# Shaping a minibinder against a PadR transcription regulator

The target was a transcription regulator PadR N-terminal domain-containing protein from Bacillales, possibly just one domain of it: MSIRSQLLKGILDGCVLAVIEKEPVYGYILSKKLQQIGLQEISEGTLYPVLLRLQKNGWIHGEMRPSDSGPSRKYYELTEKGKSALDEITTEWQQIAAPVQLLLKGRSEDA

The starting design was an 84-residue minibinder: GPLPEASDAEFEEVLRELRTADAEEMFDILFVIHDKKYTAAQLRRLLAAAREKYEKAGGGSETVAFMIERLEELIAEAEAEEAQ

Folding the sequences together gives this model.
Amino acid sequence: MSIRSQLLKGILDGCVLAVIEKEPVYGYILSKKLQQIGLQEISEGTLYPVLLRLQKNGWIHGEMRPSDSGPSRKYYELTEKGKSALDEITTEWQQIAAPVQLLLKGRSEDA
Amino acid sequence: GPLPEASDAEFEEVLRELRTADAEEMFDILFVIHDKKYTAAQLRRLLAAAREKYEKAGGGSETVAFMIERLEELIAEAEAEEAQ
Repeated sequence: MSIRSQLLKGILDGCVLAVIEKEPVYGYILSKKLQQIGLQEISEGTLYPVLLRLQKNGWIHGEMRPSDSGPSRKYYELTEKGKSALDEITTEWQQIAAPVQLLLKGRSEDA
Repeated sequence: GPLPEASDAEFEEVLRELRTADAEEMFDILFVIHDKKYTAAQLRRLLAAAREKYEKAGGGSETVAFMIERLEELIAEAEAEEAQ
């Protein structure tokens, strides 16, 4: 497991939920949106277990939807449990992110 | 709860989608497969189709390779259950 993958492991569920919260998406579009915000190199092997876990936890629900220009696709939406989970993840991340950034930023200033 | 069993029509639909899917669609098809219970025989037919796609793409598609691995795992699980 790469260092980047280790760092993302604890927050990737929240990142995926946050993307789905903004609009319903299917898996390929989800991958593209994560790339667009700078989370590039997230493989199918990384996203597949996340989506399965979120669905098994009842945090997302998949629904087939018709398309104007192609086959129907399975779109994911947050459930009420998923919205609550995202709120909790967001709150916990906000409490962790600032002190972690302070410590890691300060390393170069001490040298 | 237990996953609903796939009807023959649902299976044939998924098989058709897998055969015609582009690389972008292949990843999403795994989640459609995961929503239903398929027999080992059905899963082996899906695996054969995925392998054919892999060969036609020259063996370079990481998405199709990932799907093949997941189908092999699902087959092992289905065969173990059916042996009960």

The site centred on a target helix bearing Glu44, Tyr48, Leu51 and Leu52. The binder's second helix laid Phe27, Leu30 and Phe31 against it, while the fourth contributed Thr63, Phe66 and Arg70. Nearby, binder Asp28 hydrogen-bonded to the backbone of target Gly27 and Tyr28, and binder Glu25 and Asp35 formed salt bridges with target Arg73 and Lys74, respectively.

Every structure, and every verdict on whether binding rose, fell or held, was computed rather than measured. Each candidate made two swaps in the running best, initially the starting design. Residues belong to the binder unless identified as the target's.

## Candidate 1

As a result of Val32 to Ile and Thr63 to Ser, predicted affinity was lost. Val32, on the second helix, had made no steady contact, while Thr63 had touched and hydrogen-bonded to target Glu44. The swaps only added one carbon and removed another, yet no reliable bound arrangement emerged, leaving the loss unexplained.

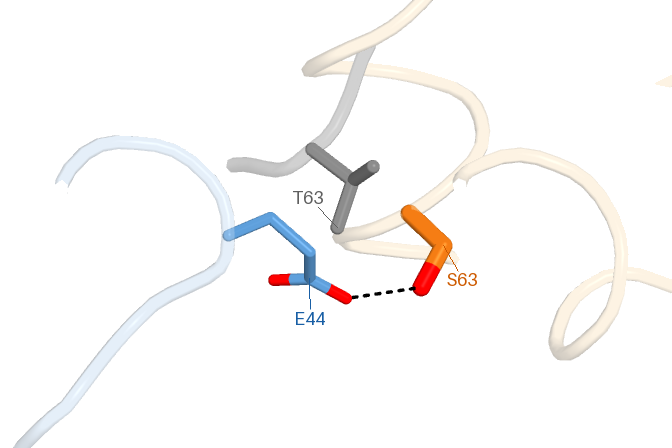
Thr63 to Ser beside target Glu44, with the old side chain gray, the new one orange and the target blue. Here and below, any dashes link polar atoms that lie close in one sampled model; the text counts only contacts that most of the models share.

## Candidate 2

Phe31 to Lys with Phe66 to Gln, compared with the running best, was predicted to reduce affinity. Phe31 had covered target Tyr48, Leu51 and Leu52, and Phe66 had rested on target Glu44, Gly45 and Tyr48. This candidate could not be placed confidently. Trading both rings for flexible polar chains probably removed too much hydrophobic surface.

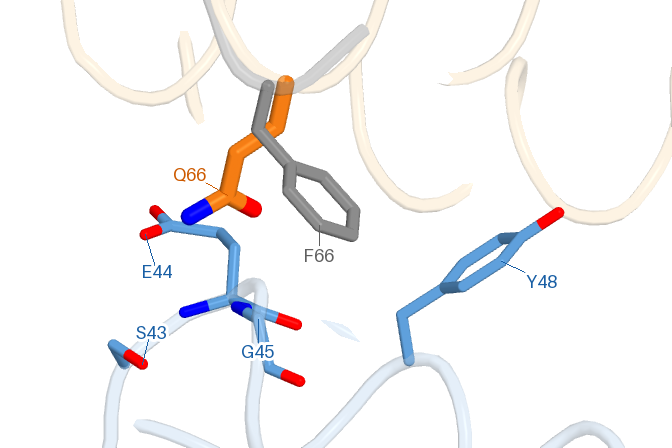
Phe66 to Gln, laid onto the earlier design's pose, near target Glu44, Gly45 and Tyr48.

## Candidate 3

The computed binding call for Phe31 to Leu and Val32 to Ile was a large gain. Leu31 kept target Leu51 but exchanged target Tyr48 and Leu52 for Tyr76, on a strand. The longer Ile32 reached target Met64. Elsewhere, His34 gained a hydrogen bond to target Tyr48, and Asp35 gained one to target Gln55.

The smaller leucine may have let the helix settle more snugly, though neither swap could take sole credit. This became the running best.

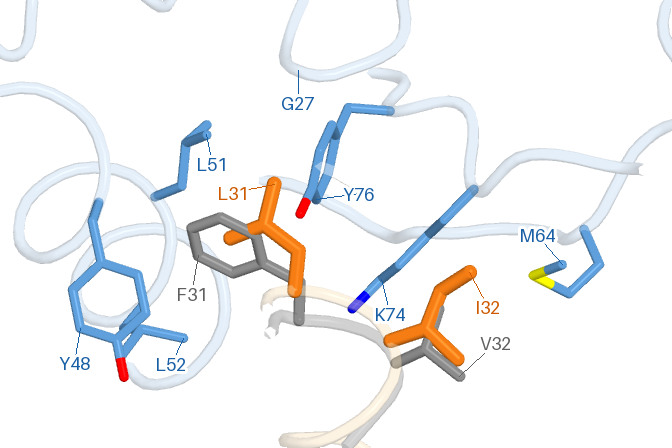
Phe31 to Leu and Val32 to Ile among target Tyr48, Leu51, Met64 and Tyr76.

## Candidate 4

Applied to the running best, Glu17 to Asn and Thr63 to Ser favored predicted binding. Position 17, on the first helix, drew back from target Pro71, and Ser63 lost threonine's hydrogen bond to target Glu44. Meanwhile, Phe66 regained a contact with that glutamate, lost in the previous step. These shifts did not readily explain the improvement, but both swaps were carried forward.

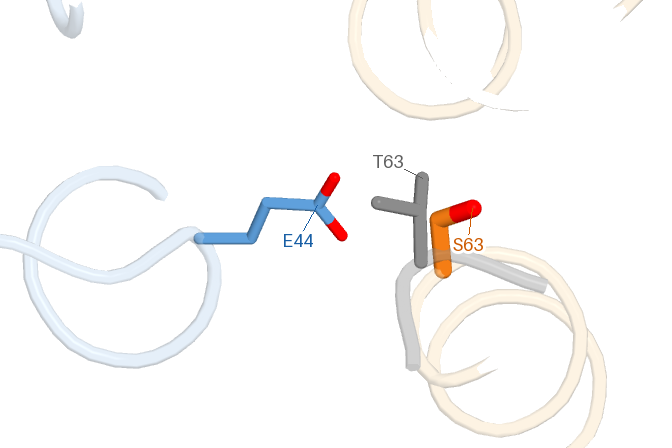
Thr63 to Ser next to target Glu44.

## Candidate 5

The Glu24 to Val and Leu30 to Met swaps hurt modelled binding. On the second helix, valine still touched target Tyr28 but could not make glutamate's hydrogen bond. Methionine stayed against target Tyr48, while His34 lost its hold on that ring. The missing polar contacts may have been the cost, and neither swap was kept.

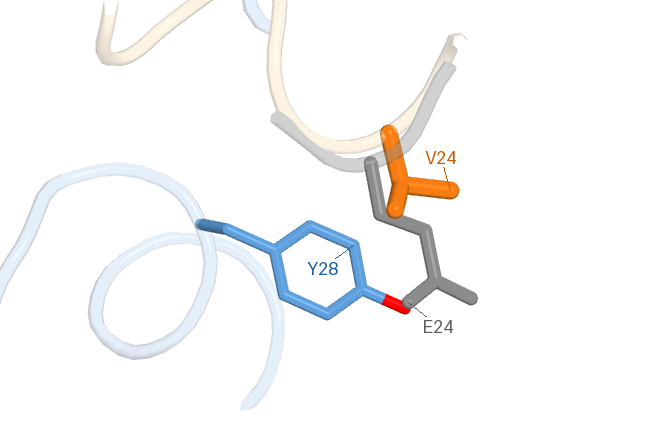
Glu24 to Val beside target Tyr28.

## Candidate 6

With Glu24 to Lys and Asp28 to Gly, the binder was expected to bind far less readily. Lysine only grazed target Tyr28, and glycine gave up the hydrogen bonds to the backbone of target Gly27 and Tyr28. Those residues begin a helix, where exposed amide groups welcome a negative charge, so losing aspartate was plausibly expensive. The running best stood.

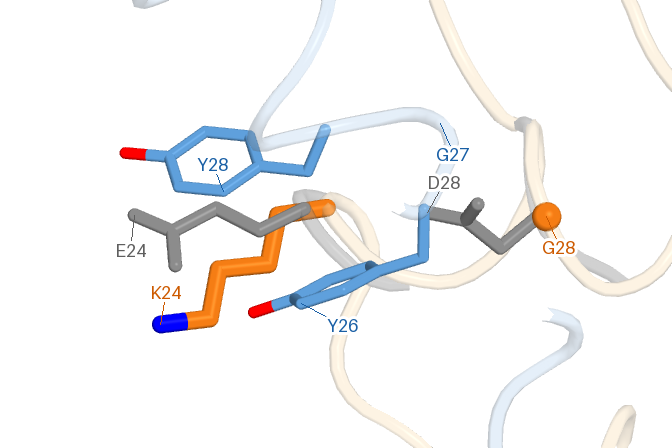
Asp28 to Gly and Glu24 to Lys at target Tyr26, Gly27 and Tyr28.

## Candidate 7

As a result of Asp28 to Glu and Ile32 to Tyr, computed affinity fell. Glutamate preserved the backbone hydrogen bonds, and tyrosine met target Met64 and Lys74 as isoleucine had. However, Phe27 came away from target Leu47 and Leu51, and Glu24 lost its hydrogen bond. The two larger side chains may have nudged the helix out of place, and both were dropped.

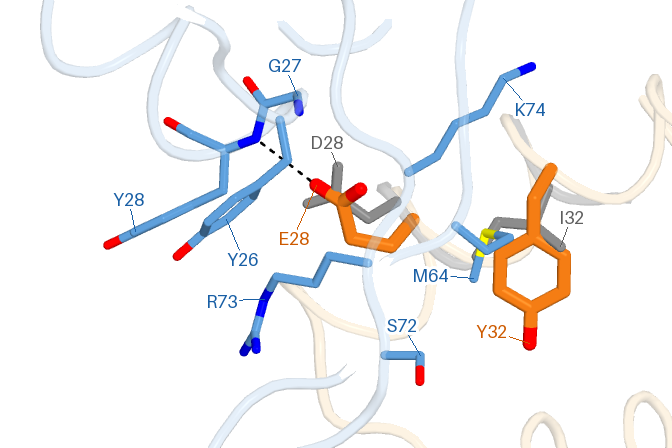
Asp28 to Glu and Ile32 to Tyr near target Gly27, Tyr28, Met64 and Lys74.

## Candidate 8

Asn17 to Asp with Glu24 to His was predicted to roughly preserve the affinity of the running best. Asp17 sat more firmly against target Pro71, while His24 touched target Tyr28 without the former hydrogen bond. That bond therefore looked dispensable, or at least possible to offset. The running best was unchanged.

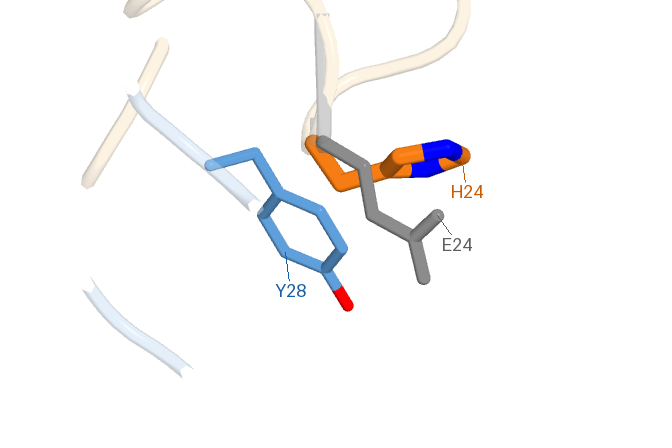
Glu24 to His beside target Tyr28.

## Candidate 9

The computed call for Glu24 to Lys and Leu31 to Ile was a large loss. Lys24 touched target Tyr28 without a hydrogen bond. Position 31 shifted from target Leu51 and Tyr76 to target Tyr48 and Leu52, and Asp35 lost its bond to target Gln55. Isoleucine branches closer to the backbone than leucine and may have fitted poorly, though the charge reversal at 24 could also have mattered. Both were discarded.

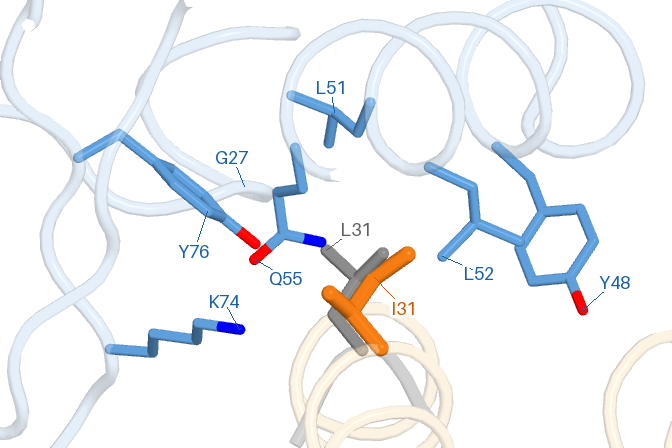
Leu31 to Ile among target Tyr48, Leu51, Leu52 and Tyr76.

## Candidate 10

Applied to the running best, Asp35 to Pro and Phe66 to Tyr disfavored predicted binding. Tyrosine kept phenylalanine's partners, but proline surrendered both the hydrogen bond to target Gln55 and the salt bridge with target Lys74. Proline also tends to distort helices, perhaps explaining why neighbouring His34 left target Tyr48. The pair was set aside.

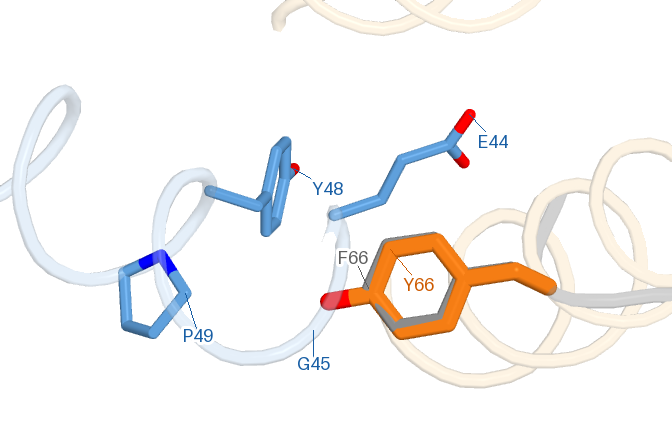
Phe66 to Tyr against target Glu44, Gly45, Tyr48 and Pro49.

## Candidate 11

The Leu31 to Phe and Ser63 to Lys swaps badly hurt modelled binding. Locally, both added contacts: the ring reached target Tyr48 and Leu52, and lysine formed a salt bridge with target Glu44. Yet Glu24 and Asp35 lost hydrogen bonds, and Asp28 slipped off target Tyr26. The added bulk may have compromised the wider fit, and the running best remained.

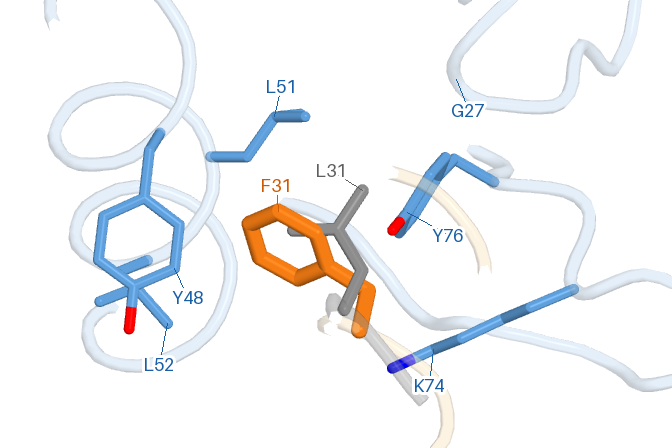
Leu31 to Phe among target Tyr48, Leu51, Leu52, Lys74 and Tyr76.

## Candidate 12

Carrying Glu24 to Ile and Asp35 to Asn, the binder was predicted to bind much less readily. The two acids had hydrogen-bonded to target Tyr28 and Gln55 from opposite ends of the second helix. Neutral asparagine could not replace the salt bridge with target Lys74, a plausible cost, although the modelled complex was too uncertain to show new contacts. Neither swap survived.

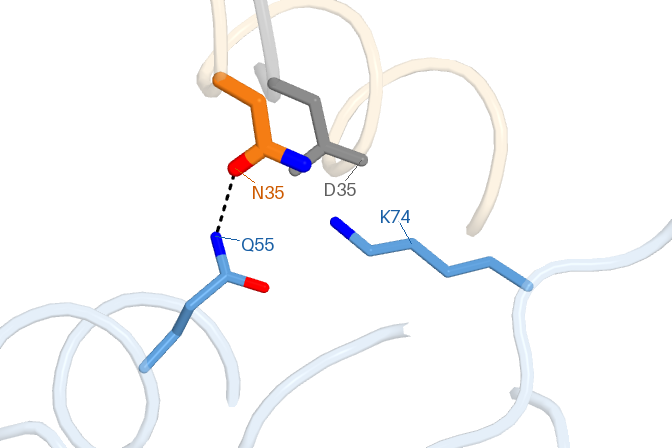
Asp35 to Asn near target Gln55 and Lys74.

## Candidate 13

As a result of Leu31 to Val and Phe66 to His, predicted affinity dropped sharply. The shorter valine merely brushed target Leu51 and Tyr76, where leucine had nestled. Histidine retained target Glu44 but lost target Gly45 and Tyr48. Hydrophobic packing probably thinned on both helices at once, and the candidate was rejected.

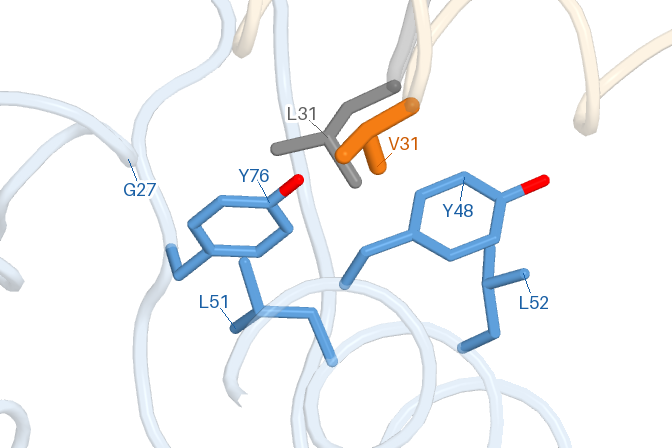
Leu31 to Val facing target Tyr48, Leu51, Leu52 and Tyr76.

## Candidate 14

Glu25 to Leu with Leu74 to Ala, compared with the running best, was predicted to enhance affinity. Leu25 replaced a salt bridge to target Arg73 with packing against target Pro71 and Arg73, and Ala21 also reached that proline. Exposed salt bridges often contribute little, so leucine may have done more by covering the proline ring and arginine's carbon chain.

Position 74, on the fourth helix, had no steady contact before or after, but could have acted indirectly. Both swaps entered the running best.

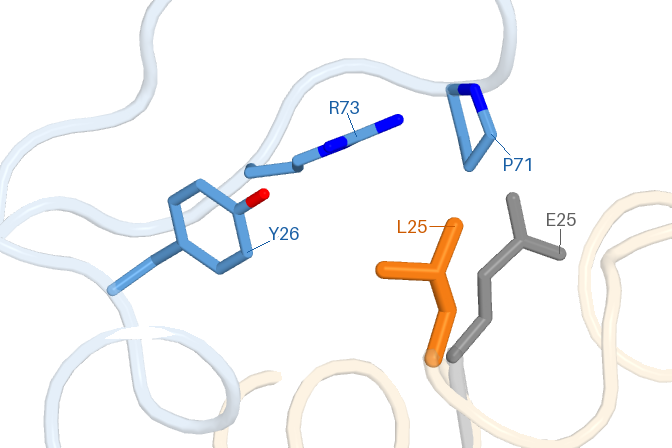
Glu25 to Leu beside target Tyr26, Pro71 and Arg73.

## Candidate 15

The computed verdict on Asp28 to Trp and Phe66 to His was a large loss. No dependable placement on the target was found. Bulky tryptophan could not accept aspartate's hydrogen bonds from the backbone of target Gly27 and Tyr28, and histidine made a packing position more polar. Either could have contributed, and neither was kept.

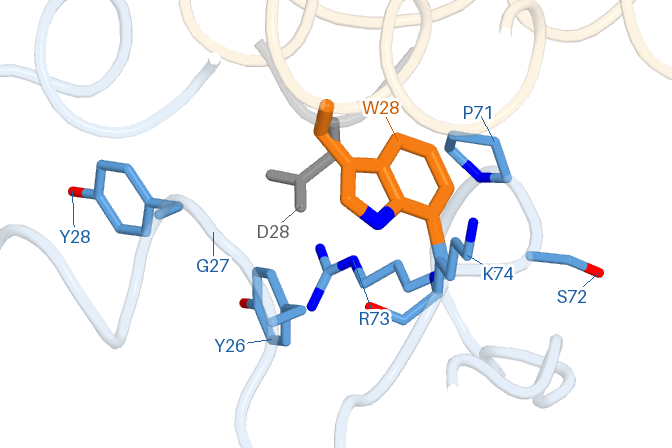
Asp28 to Trp near target Tyr26, Gly27, Tyr28 and Arg73.

## Candidate 16

Applied to the running best, Leu31 to Phe and His34 to Glu strongly disfavored predicted binding. Position 31 traded target Tyr76 for target Leu52, while position 34 left that leucine and hydrogen-bonded to target Tyr48. Restoring phenylalanine had now accompanied two large losses with different partner swaps, suggesting that the ring fitted less well than leucine. The running best held.

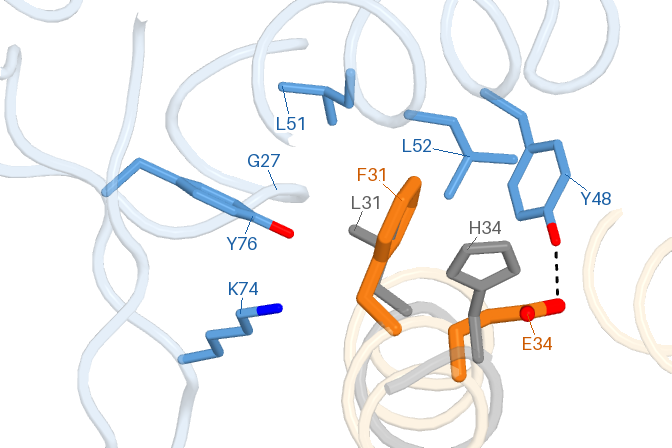
Leu31 to Phe and His34 to Glu around target Tyr48, Leu51, Leu52 and Tyr76.

## Candidate 17

The Glu62 to Lys and Phe66 to Leu swaps were about neutral for modelled binding. Position 62, on the fourth helix, made no steady contact with either charge. Leu66 lost target Tyr48 but still covered target Glu44 and Gly45, so a nonpolar side chain without a ring appeared adequate here. The swaps were not adopted.

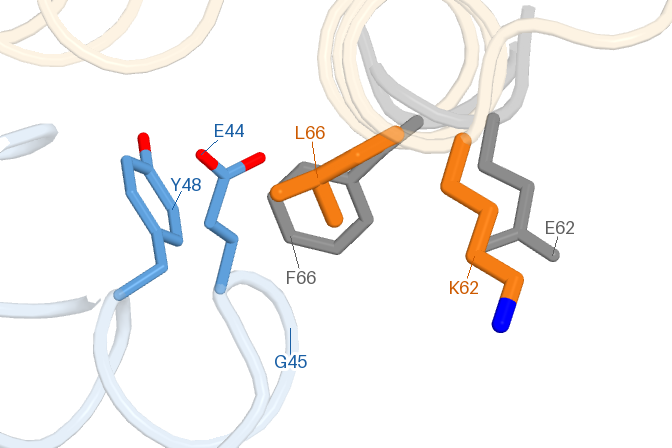
Phe66 to Leu and Glu62 to Lys with target Glu44, Gly45 and Tyr48.

## Candidate 18

With Leu25 to Trp and Leu31 to Tyr, the binder was expected to bind far less readily. Tryptophan extended its reach to target Ser67 and Gly70, but tyrosine lost target Tyr76, and Phe27 came away from target Gly27, Leu47 and Leu51. The large rings seemingly gained contact at the rim at the centre's expense. Both were dropped.

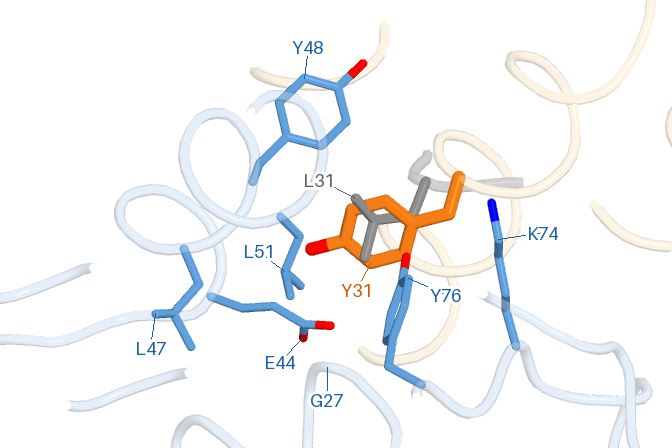
Leu31 to Tyr among target Leu47, Tyr48, Leu51 and Tyr76.

## Candidate 19

As a result of Phe27 to Asn and His34 to Trp, much predicted affinity was lost. Phe27 had lain among target Gly27, Glu44, Leu47, Tyr48 and Leu51, whereas the small, polar asparagine only skimmed the surface. Trp34 kept target Leu52 and added a hydrogen bond to target Tyr48, apparently too little to offset the missing ring. The running best stayed.

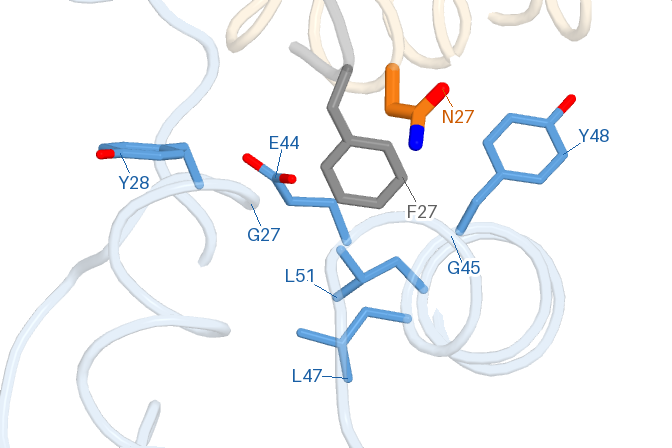
Phe27 to Asn among target Gly27, Glu44, Leu47, Tyr48 and Leu51.

## The final design

The overall best was candidate 14: GPLPEASDAEFEEVLRNLRTADAELMFDILLIIHDKKYTAAQLRRLLAAAREKYEKAGGGSESVAFMIERLEEAIAEAEAEEAQ

It carried Asn17, Leu25, Leu31, Ile32, Ser63 and Ala74, and was predicted to bind far better than the start. Its interface was modelled confidently, with Ser63 now hydrogen-bonded to target Glu44.

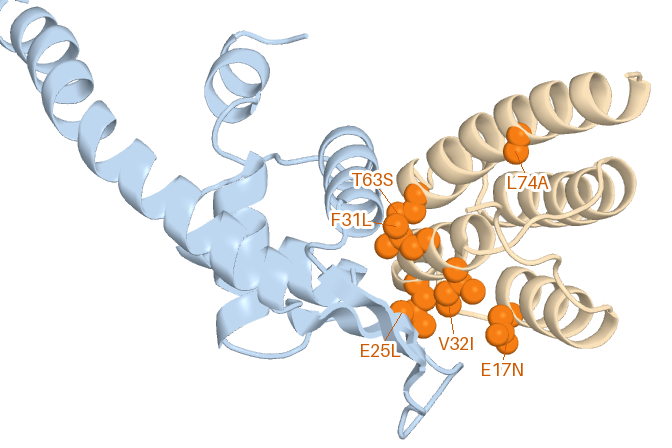
The final complex, with the target pale blue, the binder pale orange and side chains that differ from the start as orange spheres.

## What this target wants

Because swaps came in pairs, preferences at single positions remain inferences. The predictions favored a closely fitted hydrophobic centre on the second helix: phenylalanine at 27, leucine at 31 against target Tyr48, Leu51 and Tyr76, and isoleucine at 32 against target Met64. Around it, they favored aspartate at 28 for the backbone of target Gly27 and Tyr28, aspartate at 35 for target Gln55 and Lys74, and leucine at 25 for target Pro71 and Arg73. Position 66 accepted phenylalanine or leucine, and position 24 glutamate or histidine.

The predictions argued against replacing either aspartate, making 27 or 66 polar, or putting lysine or an aliphatic residue at 24. At 31, every departure from leucine, whether larger, smaller or differently branched, accompanied a large predicted loss. Extra contacts were best avoided when they came at the price of that central fit.